# An antibody Fv against an XRE family transcriptional regulator

The starting design was an antibody Fv modelled against a largely helical surface of an XRE family transcriptional regulator from Actinomycetes. All structures and outcomes here were computed, and none was confirmed by experiment.

Target: MTDLAMRPLGRAAHKASVESASPAIVARLQEVLGRDVVAIITGKTPRQVSRWISGDATPPLGEQRLLRDTFQVVELLAEVDPDEVVRAWFIGMNPQLEDAAPAEVIAEGRVRDVMAAARAFVNAG

Starting design: VH: QVQLQQSGPRLVRPSQTLSLTCAISGDSVSRGFVSWNWIRQSPSRGLEWLGYTEYSEEWNNDYAVSVKSRITVNPDTSRNQFTLQLNSVTPEDTALYYCARGRKIRPFGYWGQGTLVTVSS VL: QSALTQPASVSGSPGQSITISCTGTSSDIGGYDNVSWYQQHPDKAPKVLLYYVSIRPSGVSSRFSGSKSGNTASLTISGLQAEDQADYHCSSVDDNGYLVFGGGTKLTVL

Predicted complex (target, then binder):
């Protein structure tokens, strides 16, 4: 198990996402998605997201879960696609998600549907 | 297909309340995480977002600062519609009023037909 | 709330390309990519042409394209046609999450 504790795909992203919504996770999400998309996902303003990144504020517990769930999806996609493709996937209309953007669907709390769509996207590649 | 149909008076006197209705077909006013907006247009100010109602675990509203003290946007789930009430109108509130459905990434994909409201004595 | 600045009018001949600018600040256009463009023909409601700077909804011609640099977003219409004569509006989101519009641009096709 020690040699297999870090599978190249899936496991690393899953492990990081369940441990914390640290400032580093929020900074990574801002790098890939931008503050405005992170704000949409968490139901906050871009100014509030900036305060999480600087450490001037801590996300509330509900938003921490949304951030961790989003990070898991981002890292799954980023294992096989560049950040630009990952961002485009989050803001593009997705037929598997009733033509909503994955960012919108995560904001609704439907992370399982988004993860299923992300795995379908990765597997189609 | 989503369609928005507006109704309401086209002439309102100063100091009265402007009331407009937007009836929804092909969607539900209580559909989660979709905003139901009012936007107006005048030659002097162009397009101006006024406010919305949105269901996300509960009903939420937000309004533009310029009208926040006078505006209310309410859903009506039984008739599948939403309304605008703008109190204490003046001739400066004369405009073409639109309702629109928004999502967070693509804000206004569906619009009503517009209602020209004149505020005068 | 601050308005975004658009030219009041632009004109072009059929077949030409034209560009409409939308200038804001670092607190809106410069800070975020949630920039949309709407086309509005006389007596009609606005119609979404582009969202998120450059994404075209289904059914919008590839003649419409968008970009952003610094505090300025741009809509480009290539292969200008008579039916492109309309008003064009930009919108963005500011630091407080509020929607702001530009003043609108009247495009005349000569």
């Amino acid at each position: 198990m020690t040699d297999l504790a870090m599978r190249p795909l899936g496991r690393a992203a899953h492990k990081a996402s369940v441990e914390s919504a640290s400032p580093a996770i929020v900074a990574r999400l801002q790098e890939v998605l931008g503050r405005d998309v992170v704000a949409i996902i968490t139901g906050k303003t871009p100014r509030q997201v900036s305060r999480w990144i600087s450490g001037d504020a801590t996300p509330p517990l509900g938003e921490q879960r949304l951030l961790r769930d989003t990070f898991q999806v981002v890292e799954l996609l980023a294992e096989v696609d560049p950040d630009e493709v990952v961002r485009a996937w989050f803001i593009g209309m997705n037929p598997q998600l009733e033509d909503a953007a994955p960012a919108e669907v995560i904001a609704e709390g439907r992370v399982r549907d988004v993860m299923a769509a992300a795995r379908a996207f990765v597997n189609a590649g | 297909q989503v369609q928005l149909q507006q109704s309401g008076p086209r002439l309102v006197r100063p100091s009265q309340t402007l009331s407009l209705t937007c009836a929804i077909s092909g969607d539900s006013v209580s559909r989660g995480f979709v905003s139901w907006n009012w936007i107006r247009q005048s030659p002097s100010r162009g397009l101006e977002w006024l406010g919305y109602t949105e269901y996300s675990e509960e009903w939420n509203n937000d309004y533009a600062v310029s009208v926040k003290s006078r505006i209310t946007v309410n859903p009506d789930t039984s008739r599948n519609q939403f309304t605008l009430q703008l109190n204490s109108v003046t001739p400066e509130d004369t405009a073409l009023y639109y309702c629109a459905r928004g999502r967070k990434i693509r804000p206004f994909g569906y619009w009503g037909q517009g209602t020209l409201v004149t505020v005068s004595s | 709330q601050s308005a975004l600045t658009q030219p009041a009018s632009v004109s072009g001949s059929p077949g030409q390309s034209i560009t409409i600018s939308c200038t804001g600040t670092s607190s809106d256009i410069g800070g975020y990519d949630n920039v949309s463009w709407y086309q509005q023909h006389p007596d009609k409601a606005p119609k979404v042409l582009l969202y998120y700077v450059s994404i075209r909804p289904s059914g919008v011609s590839s003649r419409f394209s968008g970009s952003k640099s610094g505090n300025t977003a741009s809509l480009t219409i290539s292969g200008l046609q008579a039916e492109d004569q309309a008003d064009y509006h930009c919108s963005s989101v500011d630091d407080n999450g509020y929607l702001v519009f530009g003043g609108g641009t009247k495009l005349t096709v000569l």

Numbering is sequential along each chain and follows no antibody scheme. CDR-H3 lay across target Ile40, Ile91 and Met93, with VH Arg103 salt-bridged to target Glu104 and Glu108. CDR-L1 met target Arg35, Asp36 and Pro46, CDR-L2 reached target Val37 and Ile91, and CDR-L3 made polar contacts with target Arg47.

## CDR-H3 and CDR-L1

Step 1 combined VH R106I/VL N34Y. The arginine had rested against target Met93, and the asparagine had made a backbone hydrogen bond with target Asp36. Predicted binding was greatly enhanced, and this mutant became the current lead. VH Ile106 touched target Met93, Ala100, Ala101 and Glu104, with a backbone hydrogen bond to the last. VL Tyr34 bonded to the backbone of target Asp36 and reached Ile40 and Pro46. Together they probably buried more nonpolar surface, outweighing lost hydrogen bonds from VL Tyr52 and Asn96.

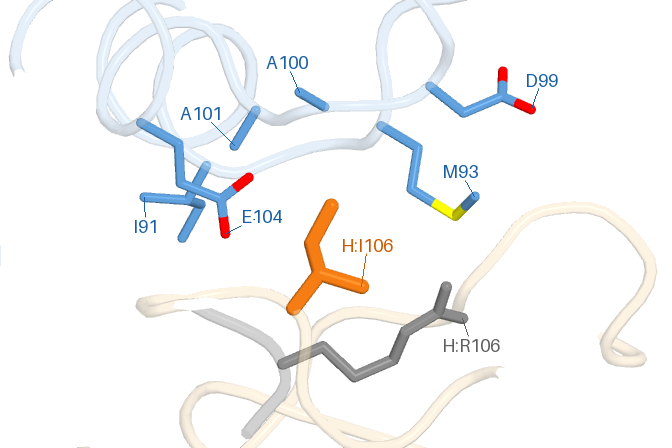
VH R106I, with the old side chain gray, the new one orange, and target residues including Met93, Ala100, Ala101 and Glu104 blue. Dashes in these pictures mark polar contacts in a single prediction; the text counts only contacts that most of the models share.

Step 2 made VL G31Q, where glycine had a backbone hydrogen bond with target Arg35. It was flagged as probably looser than the current lead and was dropped. The bond survived, so the contacts did not explain the result; the loop may need glycine's flexibility.

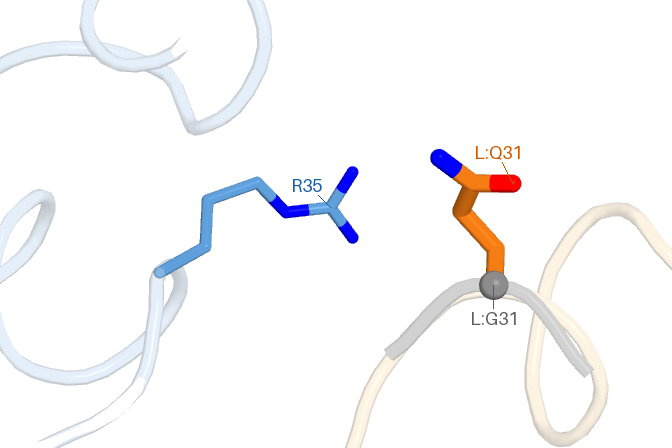
VL G31Q beside target Arg35.

Step 3, VL Y32N, replaced a ring lying against target Asp36 and Pro46. The prediction was unfavorable, and tyrosine stayed. Asparagine only grazed Asp36, and VL Gly31 lost its bond to target Arg35. Aromatic rings stack well on proline, and this one probably steadied the loop.

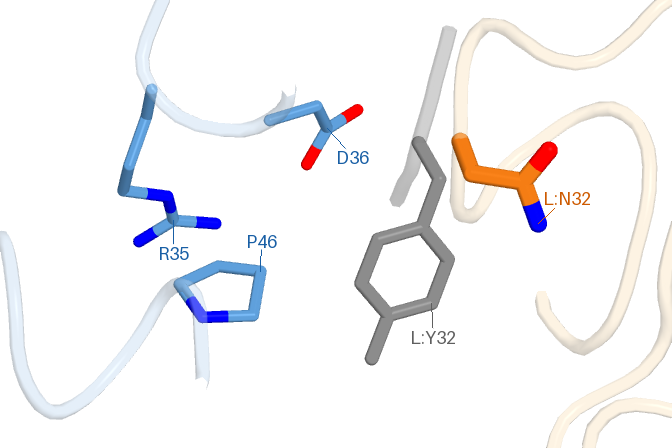
VL Y32N with target Arg35, Asp36 and Pro46.

## Around target Ile91 and Met93

Step 4 introduced VL S58L at a serine that just brushed target Met93. The modelled interface became neither stronger nor weaker, and the substitution was not kept. Leucine made fuller contact with Met93, apparently too peripheral to matter.

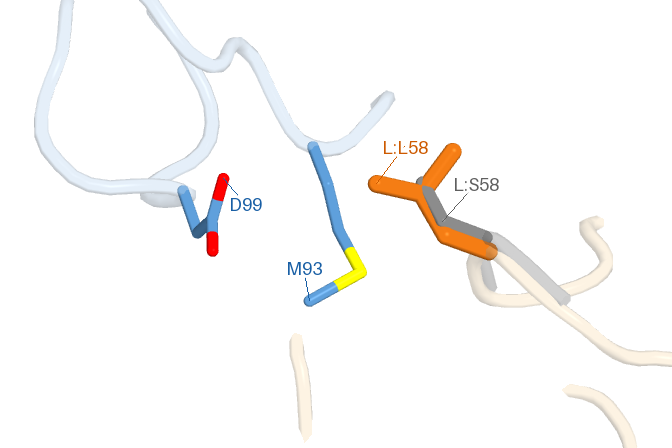
VL S58L near target Met93 and Asp99.

Step 5 paired VH F33K/VL Y51V. The phenylalanine had leaned on target Glu108, while the framework tyrosine had hydrogen-bonded to the backbone of target Ile91 and Met93. Predicted binding was greatly diminished, and both substitutions were discarded. The complex could not be placed reliably, leaving no new contacts to read. Valine lacks a hydroxyl for those bonds, but neither substitution could be blamed alone.

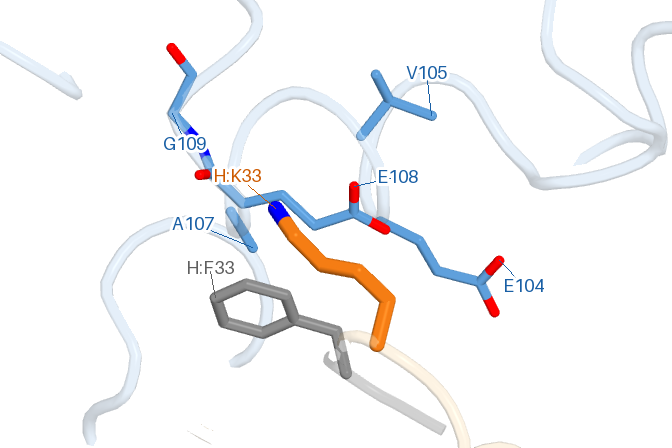
VH F33K, laid onto the earlier design's pose, near target Glu104, Ala107 and Glu108.

Step 6 tried VH I105M. Isoleucine had sat among target Ile40, Ile91 and Glu104, with a backbone hydrogen bond to the glutamate. The variant was predicted to be about indistinguishable from the current lead, which stood. Methionine kept those contacts and added target Val37 and Ala101; the cost of ordering its flexible chain may have cancelled the gain.

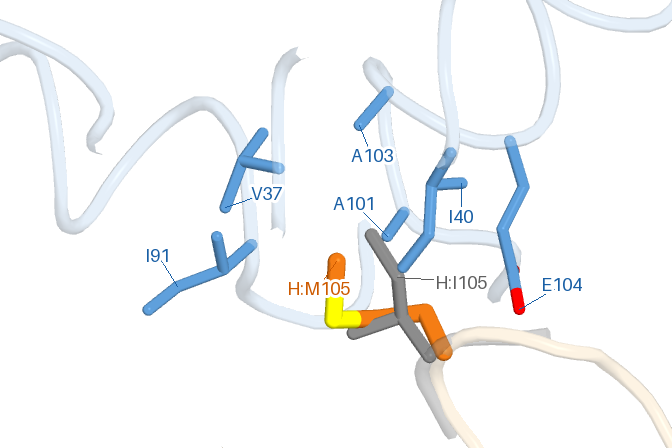
VH I105M among target Val37, Ile40, Ile91, Ala101 and Glu104.

## Around target Asp36 and Glu104

Step 7, VL Y34N, restored the starting asparagine where tyrosine had covered target Asp36, Ile40 and Pro46. The computed effect was unfavorable, so tyrosine remained. Asparagine merely skimmed Asp36 and Ile40, without the hydrogen bond. This isolated a contribution from VL Tyr34, probably because its ring spans the nonpolar patch while still offering a polar group.

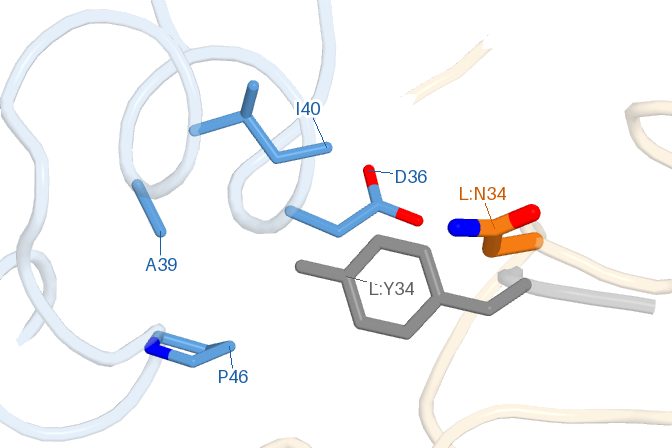
VL Y34N facing target Asp36, Ile40 and Pro46.

Step 8 made VL D33N. The aspartate had a backbone hydrogen bond with target Asp36, close to that residue's like charge. The modelled interface became much weaker, and aspartate was retained. Asparagine kept the bond, VL Tyr52 gained one to target Asp36, and VL Asp95 formed a salt bridge with target Arg47, none of which explained the loss. The charge may matter for target Arg87, its salt-bridge partner in the starting design.

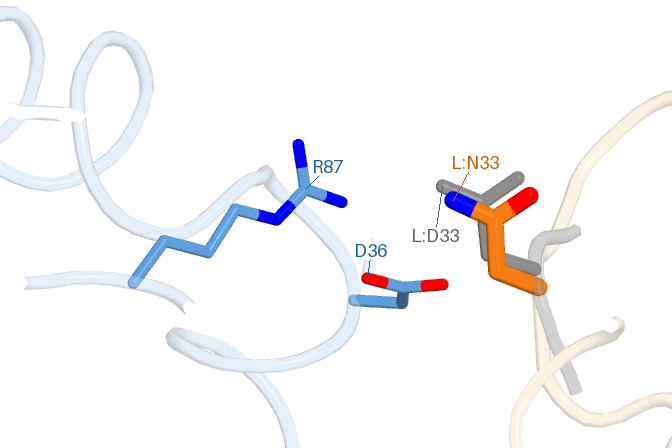
VL D33N with target Asp36 and Arg87.

Step 9 combined VH R103S/VL Y34N. The arginine had touched target Ala100 and formed salt bridges with Glu104 and Glu108; the tyrosine had covered target Asp36, Ile40 and Pro46. Expected binding fell sharply, and the mutant was dropped. Serine managed only a hydrogen bond to Glu104, and asparagine found no stable contact. VH Ile106 lost much of its hold, although VH Tyr110 reached target Met93. The drop exceeded that for VL Y34N alone, suggesting that the arginine's charge and reach mattered.

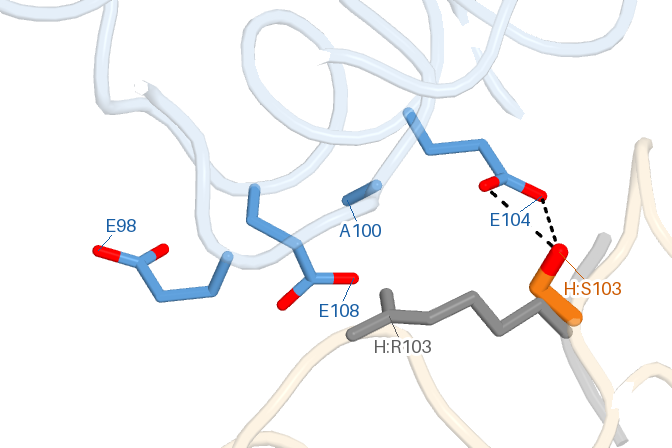
VH R103S near target Ala100, Glu104 and Glu108.

Step 10, VH I105L, changed the isoleucine seated among target Ile40, Ile91 and Glu104. It was predicted to be tighter and became the current lead. Leucine kept the same partners and backbone bond, so its branching may simply have fitted better than isoleucine's, with less flexibility than methionine. A salt bridge from VL Asp95 to target Arg47 also appeared, but it had accompanied a loss in step 8.

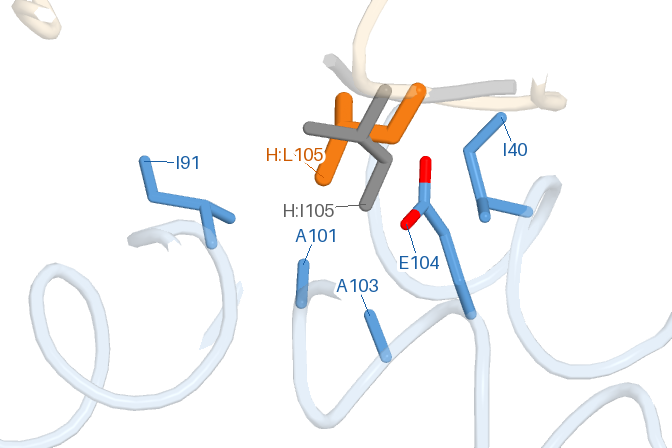
VH I105L among target Ile40, Ile91 and Glu104.

## CDR-L2 and the adjoining framework

Step 11, VL Y51F, removed the hydroxyl from the tyrosine bonded to the backbone of target Ile91 and Met93. The prediction was strongly unfavorable, and tyrosine stayed. Phenylalanine touched Met93 without those bonds, and VH Ile106 lost its packing against target Ala100, Ala101 and Glu104. The hydroxyl probably anchored the target loop and helped seat CDR-H3.

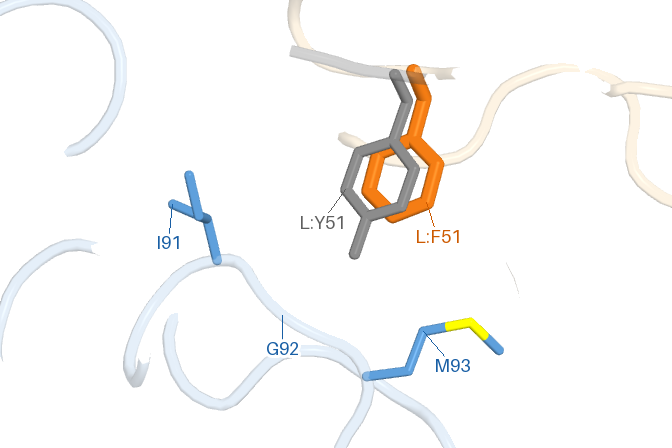
VL Y51F beside target Ile91, Gly92 and Met93.

Step 12 made VL I55Y, where isoleucine had contacted target Ile91. The modelled interface became stronger, and this variant took over as the current lead. Tyrosine covered target Ala88 as well as Ile91, while VL Tyr51 settled against target Ile91 and VL Pro57 against Met93. The broader ring likely closed this nonpolar seam more fully.

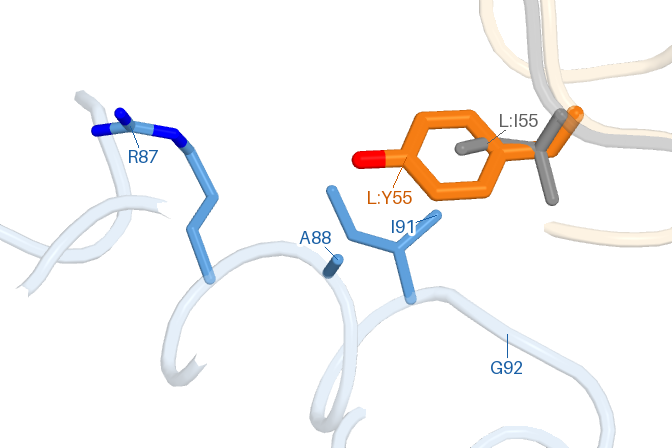
VL I55Y with target Arg87, Ala88 and Ile91.

Step 13 tried VL S58I at the serine that lightly touched target Met93 and Asp99. Predicted binding was essentially preserved, and the current lead was unchanged. Isoleucine met target Met93 and Pro95 but, as with leucine, extra contact at this edge seemed to add little.

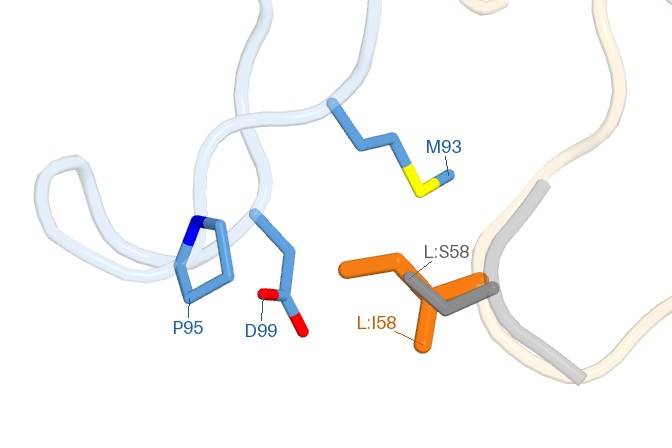
VL S58I near target Met93, Pro95 and Asp99.

Step 14 paired VH F33I/VL Y55R, replacing the ring on target Glu108 and the ring on target Ala88 and Ile91. The pair was predicted to be far looser than the current lead and was set aside. Both new residues kept those partners, and isoleucine added a backbone hydrogen bond to Glu108. However, VH Ile106 lost target Ala100, and VL Tyr51 no longer pressed against target Ile91. Arginine may suit that nonpolar patch poorly, though the effects were not separated.

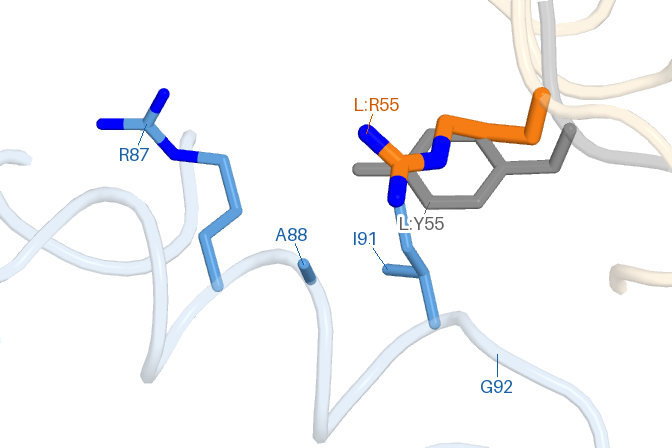
VL Y55R with target Arg87, Ala88 and Ile91.

## CDR-H3 on the acidic helix

Step 15, VH R103V, replaced the arginine that lay along target Glu104 and paired with Glu108. The computed effect was strongly unfavorable, and arginine was kept. No reliable binding arrangement emerged. As with serine, a short uncharged side chain presumably could not complement the glutamates.

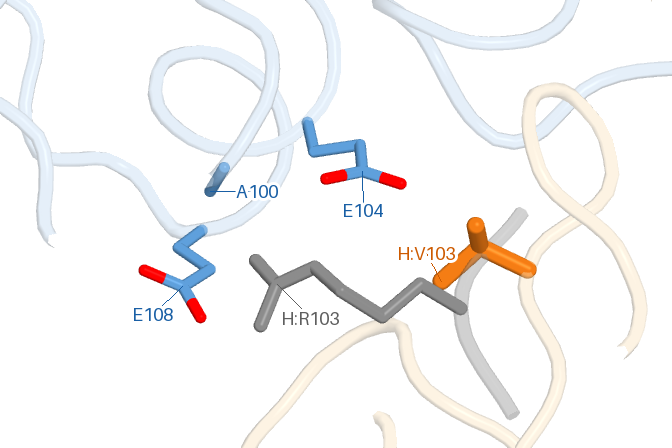
VH R103V near target Ala100, Glu104 and Glu108.

Step 16 made VH I106T, where isoleucine had contacted target Met93, Ala100, Ala101 and Glu104. The predicted interface became neither stronger nor weaker, and isoleucine stayed. Threonine gave up the alanines but added a hydrogen bond to Glu104, while VH Arg103 reached target Ala100 and VL Tyr51 leaned on target Met93. These gains plausibly offset the lost packing.

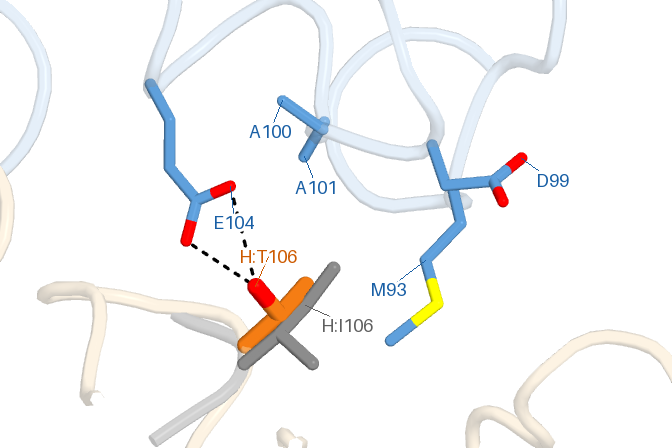
VH I106T among target Met93, Ala100, Ala101 and Glu104.

## The whole interface

The best design came from step 12 and carried VH I105L/R106I and VL N34Y/I55Y. It was predicted to bind far better than the start, with a confidently modelled interface.

Final design: VH: QVQLQQSGPRLVRPSQTLSLTCAISGDSVSRGFVSWNWIRQSPSRGLEWLGYTEYSEEWNNDYAVSVKSRITVNPDTSRNQFTLQLNSVTPEDTALYYCARGRKLIPFGYWGQGTLVTVSS VL: QSALTQPASVSGSPGQSITISCTGTSSDIGGYDYVSWYQQHPDKAPKVLLYYVSYRPSGVSSRFSGSKSGNTASLTISGLQAEDQADYHCSSVDDNGYLVFGGGTKLTVL

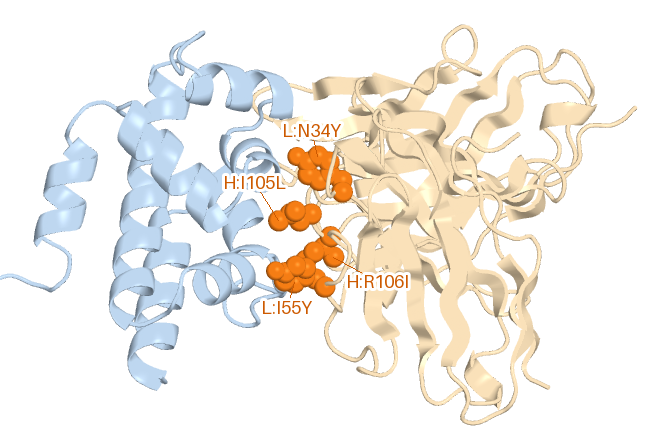
The final complex, with the target pale blue, the binder pale orange, and side chains that differ from the start as orange spheres.

In CDR-H3, the predictions favored arginine at VH 103 facing the target's glutamates, leucine at VH 105 against target Ile40, and a compact branched residue, isoleucine or threonine, at VH 106. They favored tyrosines at VL 32 and 34 around target Pro46, at VL 51 for hydrogen bonds to the target backbone, and at VL 55 over target Ala88 and Ile91. VL Gly31 and Asp33 were best retained.

The predictions argued against shrinking the CDR-L1 rings, removing the VL Tyr51 hydroxyl, or neutralizing VH Arg103 or VL Asp33. Replacing VH Phe33 looked risky, although it was only tried in pairs, and nonpolar bulk at VL 58 brought no expected benefit.